A minibinder and its variants against a Streptomyces Kre9/Knh1-like protein

The starting design is a 64-residue minibinder that lays one strand along a strand of its target and rests a helix on the neighbouring surface. The target is a yeast cell wall synthesis Kre9/Knh1-like N-terminal domain-containing protein from Streptomyces.

Target sequence: MQLGADSLLVQAPAEGEVWEAGKDHLVRWLLTGPVDPVDIHLVQREGASTVTRAVLAGGLPPHETSVRVSIPADTPAGEYLLLVTSQGLLDAYSRPFSITAA

Starting binder sequence: HRLRARQKVWREAPDTVVVQFRLPRRYARELARKLARVARENFGLRAVRFWKRGGYWHVRFRRI

Structure prediction before any mutation:
């Protein structure tokens, strides 16, 4: 029996970072080893759960450790998290950050 | 052939990371040890706590 210890840690956006809807922004992460391709979701907390508001990138090779993503121009202003997720086996969250309206 | 534990990873603070997963206690200890080694070697983080809450195991890491 093998236990996989490969993991991913979101570094950007940092807590309290401010992004603008309709613009490109940098996502950065650290990686400990081979991880399956990742998707990047823009999410918000709703009660005890998180809800995806947009999928910003899909099928990314995680070894590149960064990507620029475009925030949809119609994204409401508010507090968000990024979720970097790999096939439901790894969910790595940023700290909360803000988006301002386009 | 592999046992995979779904991991949830987040920062509690800029220098503090938590990894959460669900496994039976004996496998959870093994995974926590592996995560501690990997975090130390790759991120300069040391494991400072290992505990169970709400059916999930947690490991807290801090910057060395």
């Amino acid at each position: 029996m093998q236990l996989g210890a490969d993991s991913l840690l979101v570094q950007a956006p940092a807590e309290g970072e401010v992004w603008e809807a309709g613009k490109d922004h940098l996502v950065r992460w650290l990686l400990t080893g081979p991880v399956d391709p990742v998707d990047i979701h823009l999410v918000q907390r709703e009660g005890a759960s998180t809800v995806t508001r947009a999928v910003l990138a899909g099928g990314l090779p995680p070894h590149e450790t960064s990507v620029r993503v475009s925030i949809p121009a119609d994204t409401p202003a508010g507090e968000y998290l990024l979720l970097v997720t790999s096939q439901g086996l790894l969910d790595a969250y940023s700290r909360p950050f803000s988006i301002t309206a386009a | 052939h592999r046992l995979r534990a779904r991991q949830k990873v987040w920062r509690e603070a800029p220098d503090t990371v938590v990894v959460q997963f669900r496994l039976p206690r004996r496998y959870a200890r093994e995974l926590a040890r592996k995560l501690a080694r990997v975090a130390r070697e790759n991120f300069g983080l040391r494991a400072v706590r290992f505990w169970k809450r709400g059916g999930y195991w947690h490991v807290r890491f801090r910057r060395i």

In the binder's first strand, Gln7 and Val9 pair their backbones with target Leu89, Asp91 and Tyr93. The preceding loop forms salt bridges, from Arg4 to target Asp36 and from Arg6 to target Asp91. The helix runs past the target's N-terminal loop and sets Phe43 on a leucine-rich patch.

All structures and outcomes here are computed rather than measured, with each effect judged by comparing predicted interfaces. Each trial mutates the baseline, meaning the best binder so far.

Trial 1 changes Tyr27 to Glu, and the prediction places it below the baseline. The tyrosine lies against target Met1, and a short, charged side chain probably suits that nonpolar neighbour poorly. The variant has no reliable pose to confirm this, and it is dropped.

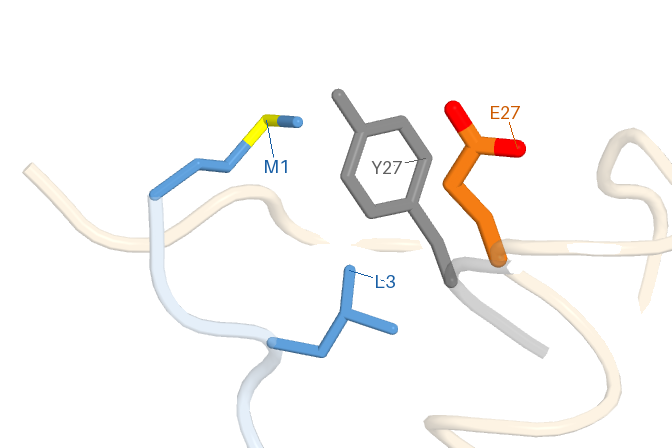
Tyr27 to Glu near target Met1 and Leu3, with the old side chain gray, the new one orange and target residues blue. In every panel, a dashed line is a polar contact in that particular model; the text follows the consensus of the predictions, so the two can differ.

Trial 2 makes three swaps, Val9 to Ala, Leu23 to Ile and Leu35 to Asp, and the binder ends up far weaker in prediction. In the baseline, Val9 meets target Ala92, Leu23 grazes target Leu3, and Leu35 covers target Ala5. Shrinking one nonpolar contact and charging another could both hurt, but the new pose is uncertain and the effects cannot be separated.

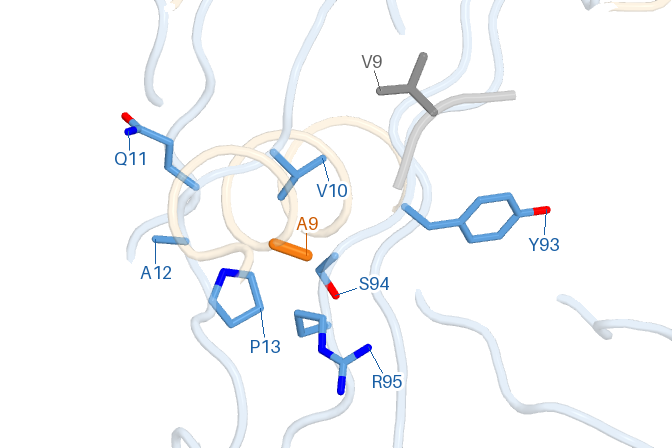
Val9 to Ala, overlaid on the baseline pose, with target residues including Val10, Tyr93 and Arg95.

With Lys8 to Arg, Glu30 to Arg and Leu45 to Phe in place, the trial 3 binder is predicted to underperform the baseline. Lys8 originally rests on target Tyr93 and Glu30 on target Leu3, while Leu45 has no consistent partner on the target. The variant cannot be placed reliably, so the contacts leave the loss unexplained.

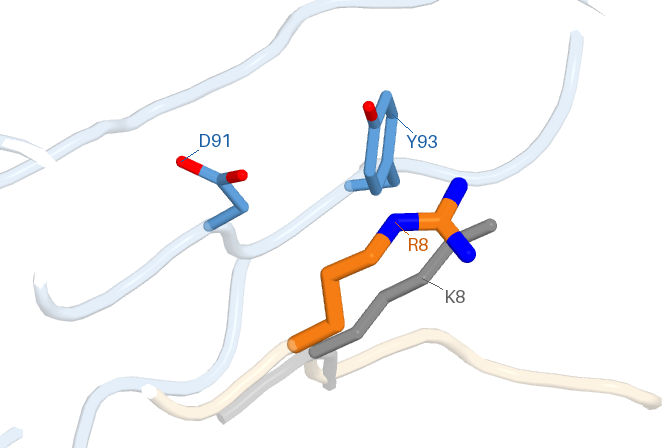
Lys8 to Arg beside target Asp91 and Tyr93.

In trial 4, Phe43 to Arg is a step backward in predicted binding. The phenylalanine nestles among target Leu9, Leu30, Leu31 and Thr32. Where the arginine would sit is unclear, but this mostly hydrophobic patch probably offers little to compensate for burying a charge.

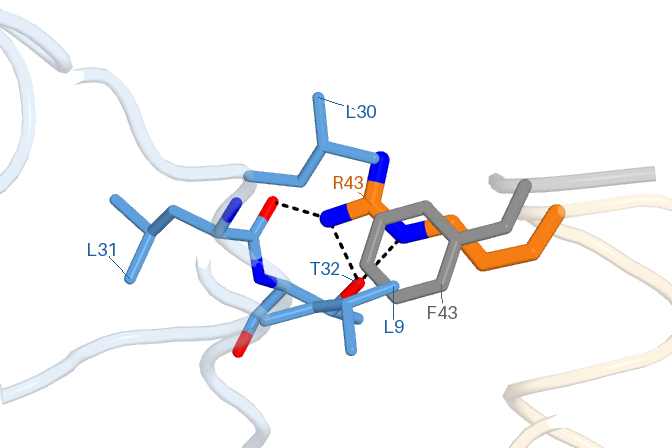
Phe43 to Arg among target Leu9, Leu30, Leu31 and Thr32.

Trial 5 combines Gln7 to Leu, Lys8 to Arg and Tyr27 to Glu, and the calculation puts it far below the baseline. Gln7 hydrogen-bonds to target Ser7 and the backbone of target Asp6, which a leucine side chain cannot do. Glu27 is already unfavorable alone, and the other mutations seem to add to the cost, though no dependable pose shows how. The starting design remains the baseline.

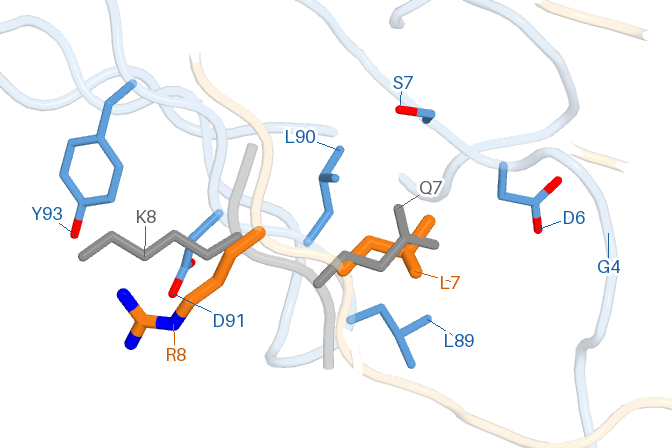
Gln7 to Leu and Lys8 to Arg near target Asp6, Ser7, Leu90 and Tyr93.

Change Leu35 to Phe, as trial 6 does, and the binder ends up stronger in prediction. Both side chains cover target Ala5, but the larger ring may fill the space beneath the helix better. Binder Leu31 and Lys34 also settle against target Leu3, although Lys8 leaves target Tyr93. Phe35 is carried forward.

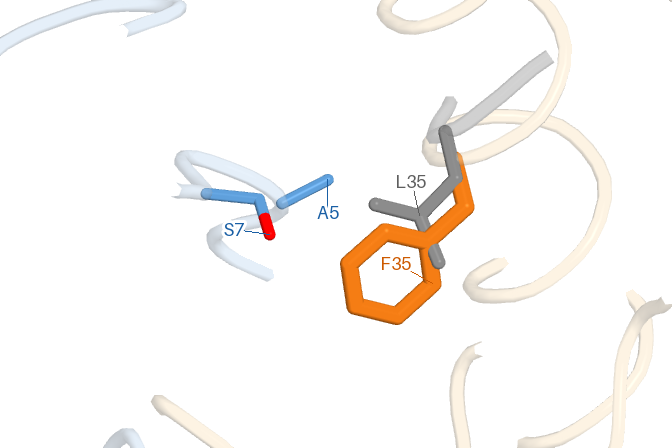
Leu35 to Phe beside target Ala5 and Ser7.

With Val9 to Thr in place, the trial 7 binder is expected to match the baseline. Threonine keeps the backbone hydrogen bonds to target Asp91 and Tyr93 and the contact with target Ala92. It shares valine's branched, strand-favoring shape, which may explain the tolerance. Val9 stays.

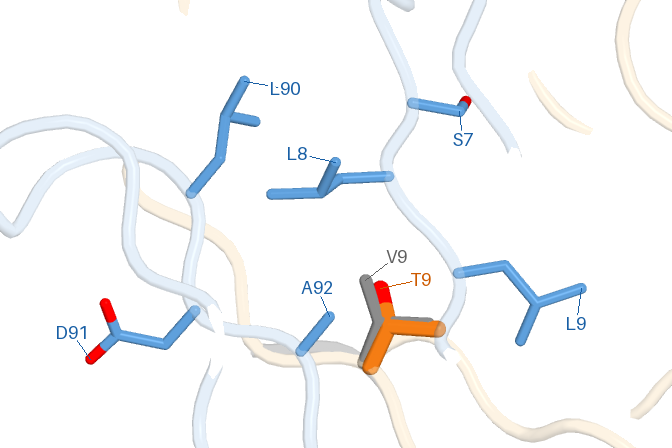
Val9 to Thr near target Leu90, Asp91 and Ala92.

In trial 8, Arg11 to Tyr is a large improvement in predicted binding. Like the arginine, the tyrosine touches target Leu9 and Arg95 and hydrogen-bonds to the backbone of target Val10. It gives up a backbone hydrogen bond to target Arg95 but reaches target Ser94, while binder Lys8 and Trp10 close onto target Tyr93. A neutral ring plausibly fits better than a flexible positive side chain beside the target's own arginine. Tyr11 joins the baseline.

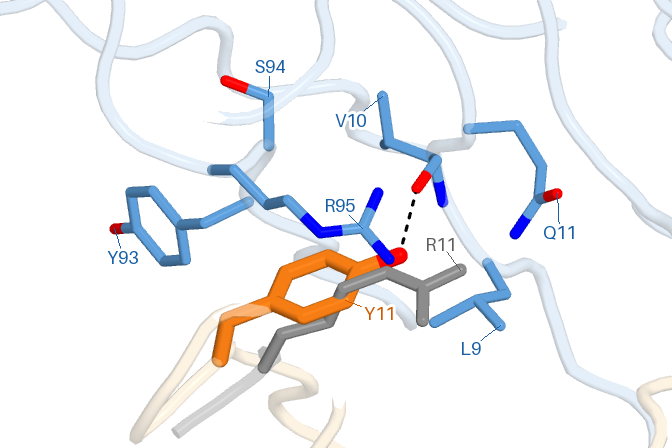
Arg11 to Tyr beside target Leu9, Val10, Ser94 and Arg95.

Trial 9 brings together Ala5 to Thr, Trp10 to Arg and Phe43 to Leu, and modelling ranks it far below the baseline. Position 5 still only brushes target Leu89, and Arg10 still meets target Tyr93. Leu43 keeps target Leu9 and Leu30 but loses the ring's contacts with target Ser7, Leu8, Leu31 and Thr32. That smaller footprint may contribute, though it is not tested alone.

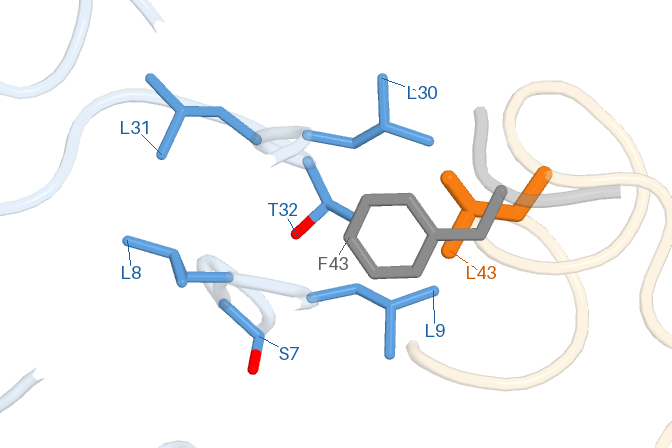
Phe43 to Leu among target Ser7 through Leu9 and Leu30 through Thr32.

Trial 10 swaps Trp10 to Ala, leaving a far weaker predicted binder. The tryptophan lies against target Tyr93, and alanine's methyl group cannot replace that broad aromatic surface. Lost packing is the likely cause, although the variant's placement is unresolved.

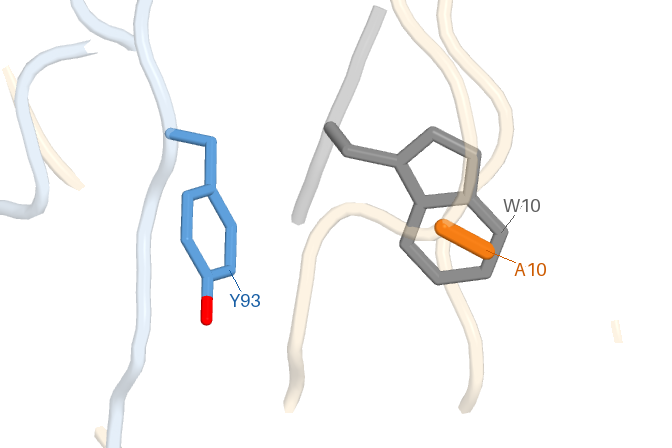
Trp10 to Ala, overlaid on the baseline pose, beside target Tyr93.

With Arg2 to Asn, Leu3 to His and Tyr11 to Glu, the trial 11 binder is predicted to fall far short of the baseline. Arg2 had formed a salt bridge with target Asp6, binder Leu3 had covered target Met1 and Leu3, and Tyr11 had rested on target Leu9, Ser94 and Arg95. All these interactions are at risk, but no trustworthy pose emerges and no single mutation can be blamed.

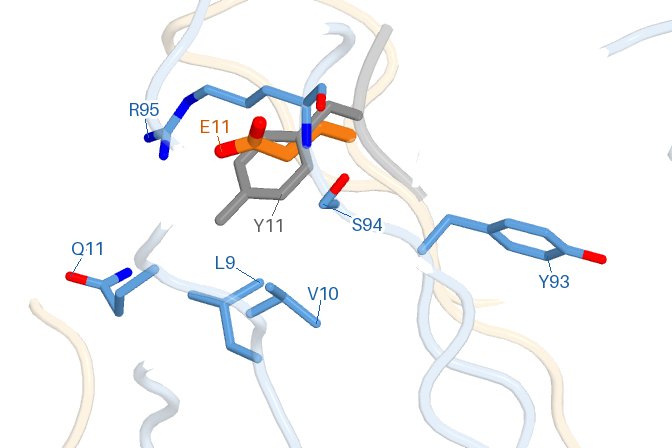
Tyr11 to Glu, overlaid on the baseline pose, near target Leu9, Ser94 and Arg95.

In trial 12, Ala5 to Val, Val9 to Ile and Ala39 to Tyr together improve predicted binding. Val5, like the alanine, only skims target Leu89. Ile9 preserves the strand pairing and extends its packing to target Leu90. Tyr39 touches and hydrogen-bonds to target Ser7, where alanine had no lasting contact. Either new interaction could help, and all three mutations enter the baseline.

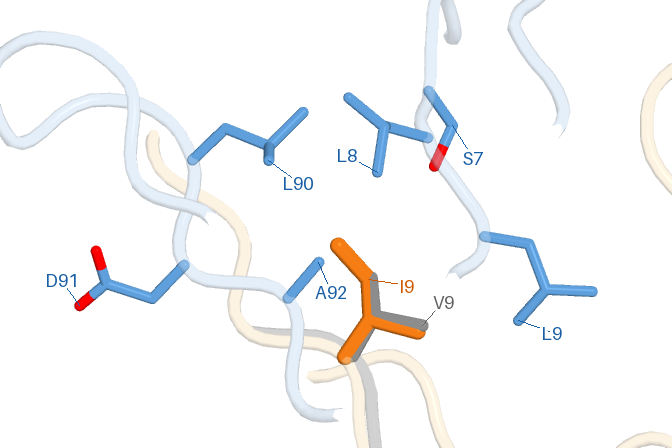
Val9 to Ile near target Leu90, Asp91 and Ala92.

Trial 13 changes Phe35 to Arg, which is computed to rank below the baseline. Arginine still meets target Ala5 and adds a hydrogen bond to the backbone of target Asp6, but binder Gln7 loses its hold on target Ser7. The new bond may not repay that disturbance and the cost of taking a charge out of water. Phe35 stays.

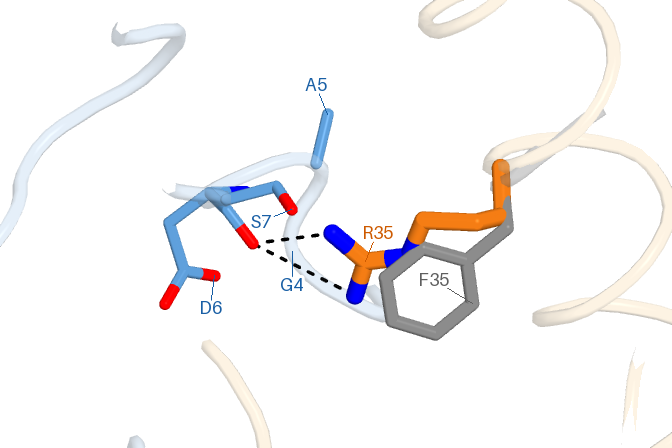
Phe35 to Arg beside target Ala5, Asp6 and Ser7.

Swap His1 to Arg, Gln7 to Leu and Tyr27 to Leu, as in trial 14, and predicted binding ends up about the same. Leu7 keeps the backbone pairing but loses glutamine's contacts with target Asp6, Ser7 and Leu90. Meanwhile, two glancing contacts firm up: Arg1 pairs its backbone with target Gln2, and Leu27 leans on target Leu3. Gains and losses may cancel, and none of the mutations is kept.

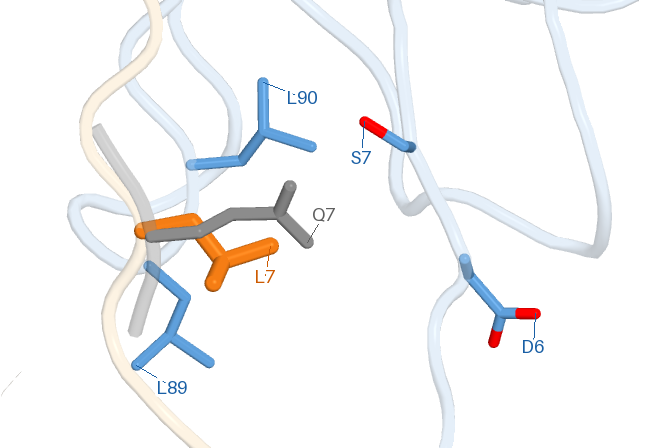
Gln7 to Leu near target Asp6, Ser7, Leu89 and Leu90.

With Pro14 to Asp in place, the trial 15 binder matches the baseline in prediction. This loop proline touches target Glu15 and makes a backbone hydrogen bond to target Arg95. Aspartate adds a salt bridge to that arginine but brings its charge close to the glutamate, so repulsion may offset attraction. Pro14 stays.

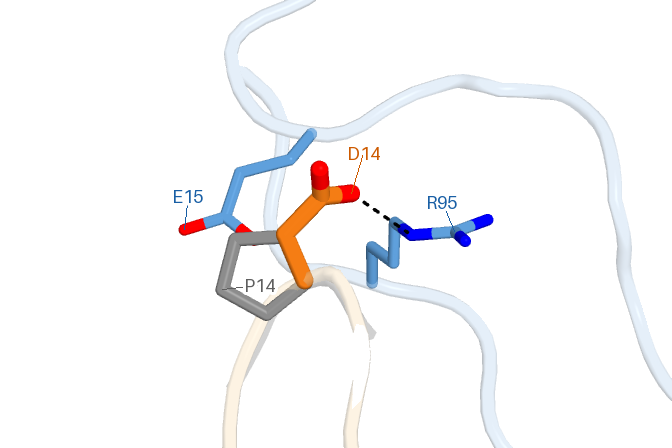
Pro14 to Asp beside target Glu15 and Arg95.

In trial 16, Glu30 to Ile is neither a gain nor a loss in modelled binding. Both side chains reach from the helix to target Leu3, suggesting that glutamate's carbon stem already supplies enough packing. The baseline is unchanged.

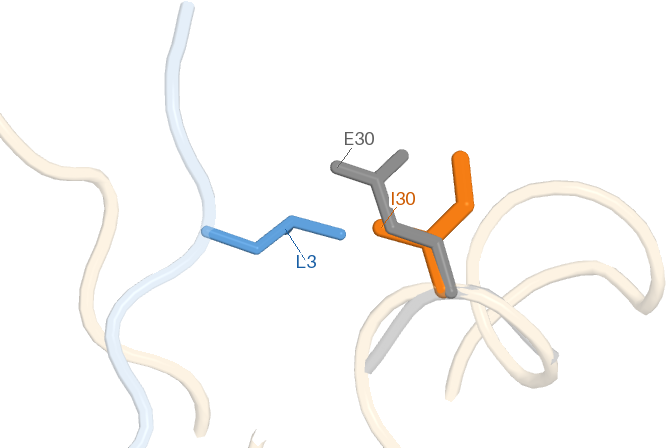
Glu30 to Ile beside target Leu3.

Trial 17 changes Tyr27 to Phe, and the prediction sets it level with the baseline. The tyrosine now only grazes target Leu3, whereas phenylalanine rests on target Met1. The hydroxyl seems dispensable, but removing it brings no advantage, so Tyr27 remains.

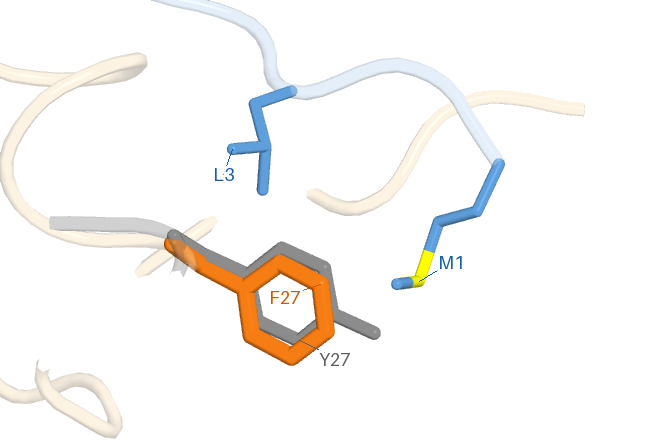
Tyr27 to Phe near target Met1 and Leu3.

Trial 18 swaps Pro14 to Lys, and the variant is expected to bind much like the baseline. Lysine keeps proline's contacts and adds a backbone hydrogen bond to target Glu15, while binder Asp15 forms a salt bridge with target Arg95. Competition from water may leave such polar additions worth little, and the mutation is not kept.

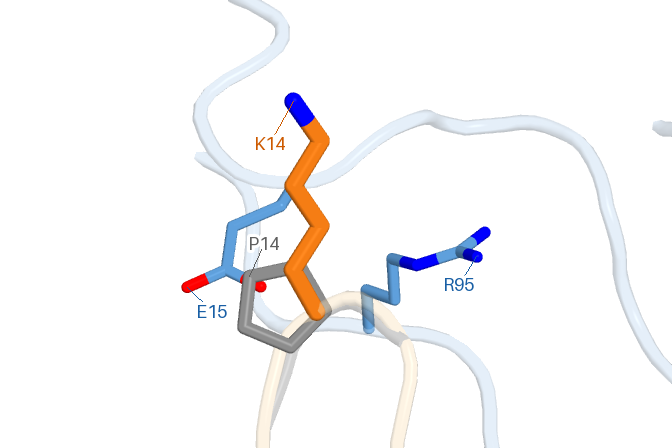
Pro14 to Lys beside target Glu15 and Arg95.

The best design overall comes from trial 12 and carries Ala5 to Val, Val9 to Ile, Arg11 to Tyr, Leu35 to Phe and Ala39 to Tyr. It is predicted to bind far better than the start, with a confidently modelled interface.

Final binder sequence: HRLRVRQKIWYEAPDTVVVQFRLPRRYARELARKFARVYRENFGLRAVRFWKRGGYWHVRFRRI

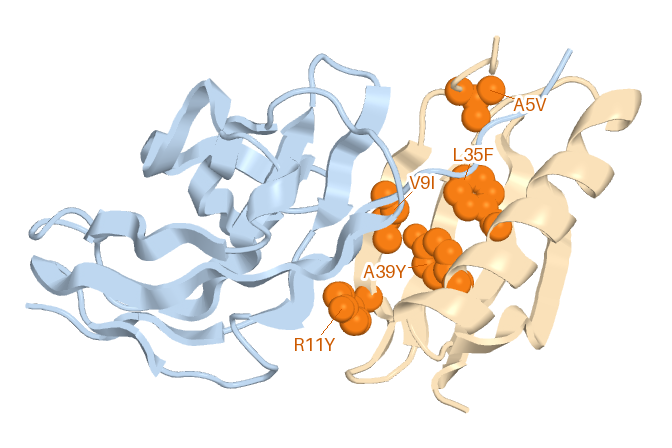
The final complex, with the target pale blue, the binder pale orange and side chains that differ from the start as orange spheres.

The predictions favor a binder strand paired with the target from Leu89 to Tyr93, carrying a branched residue such as isoleucine at position 9, tryptophan at 10 and tyrosine at 11. On the helix, they favor phenylalanine at 35 over target Ala5 and at 43 on the leucine-rich patch. Tyrosine at 39, facing target Ser7, is supported only as part of a combination. The best design also keeps the hydrogen bonds of its Gln7, the packing of its Leu3 and the loop arginines that meet target aspartates, though their individual worth is untested.

The predictions argue against arginine at binder positions 35 or 43, glutamate at 27, and trimming position 10 to alanine. Positions 14 and 30 tolerate the single mutations tried without benefit. Overall, this target appears to reward aromatic packing around the paired strand more than added charges or salt bridges.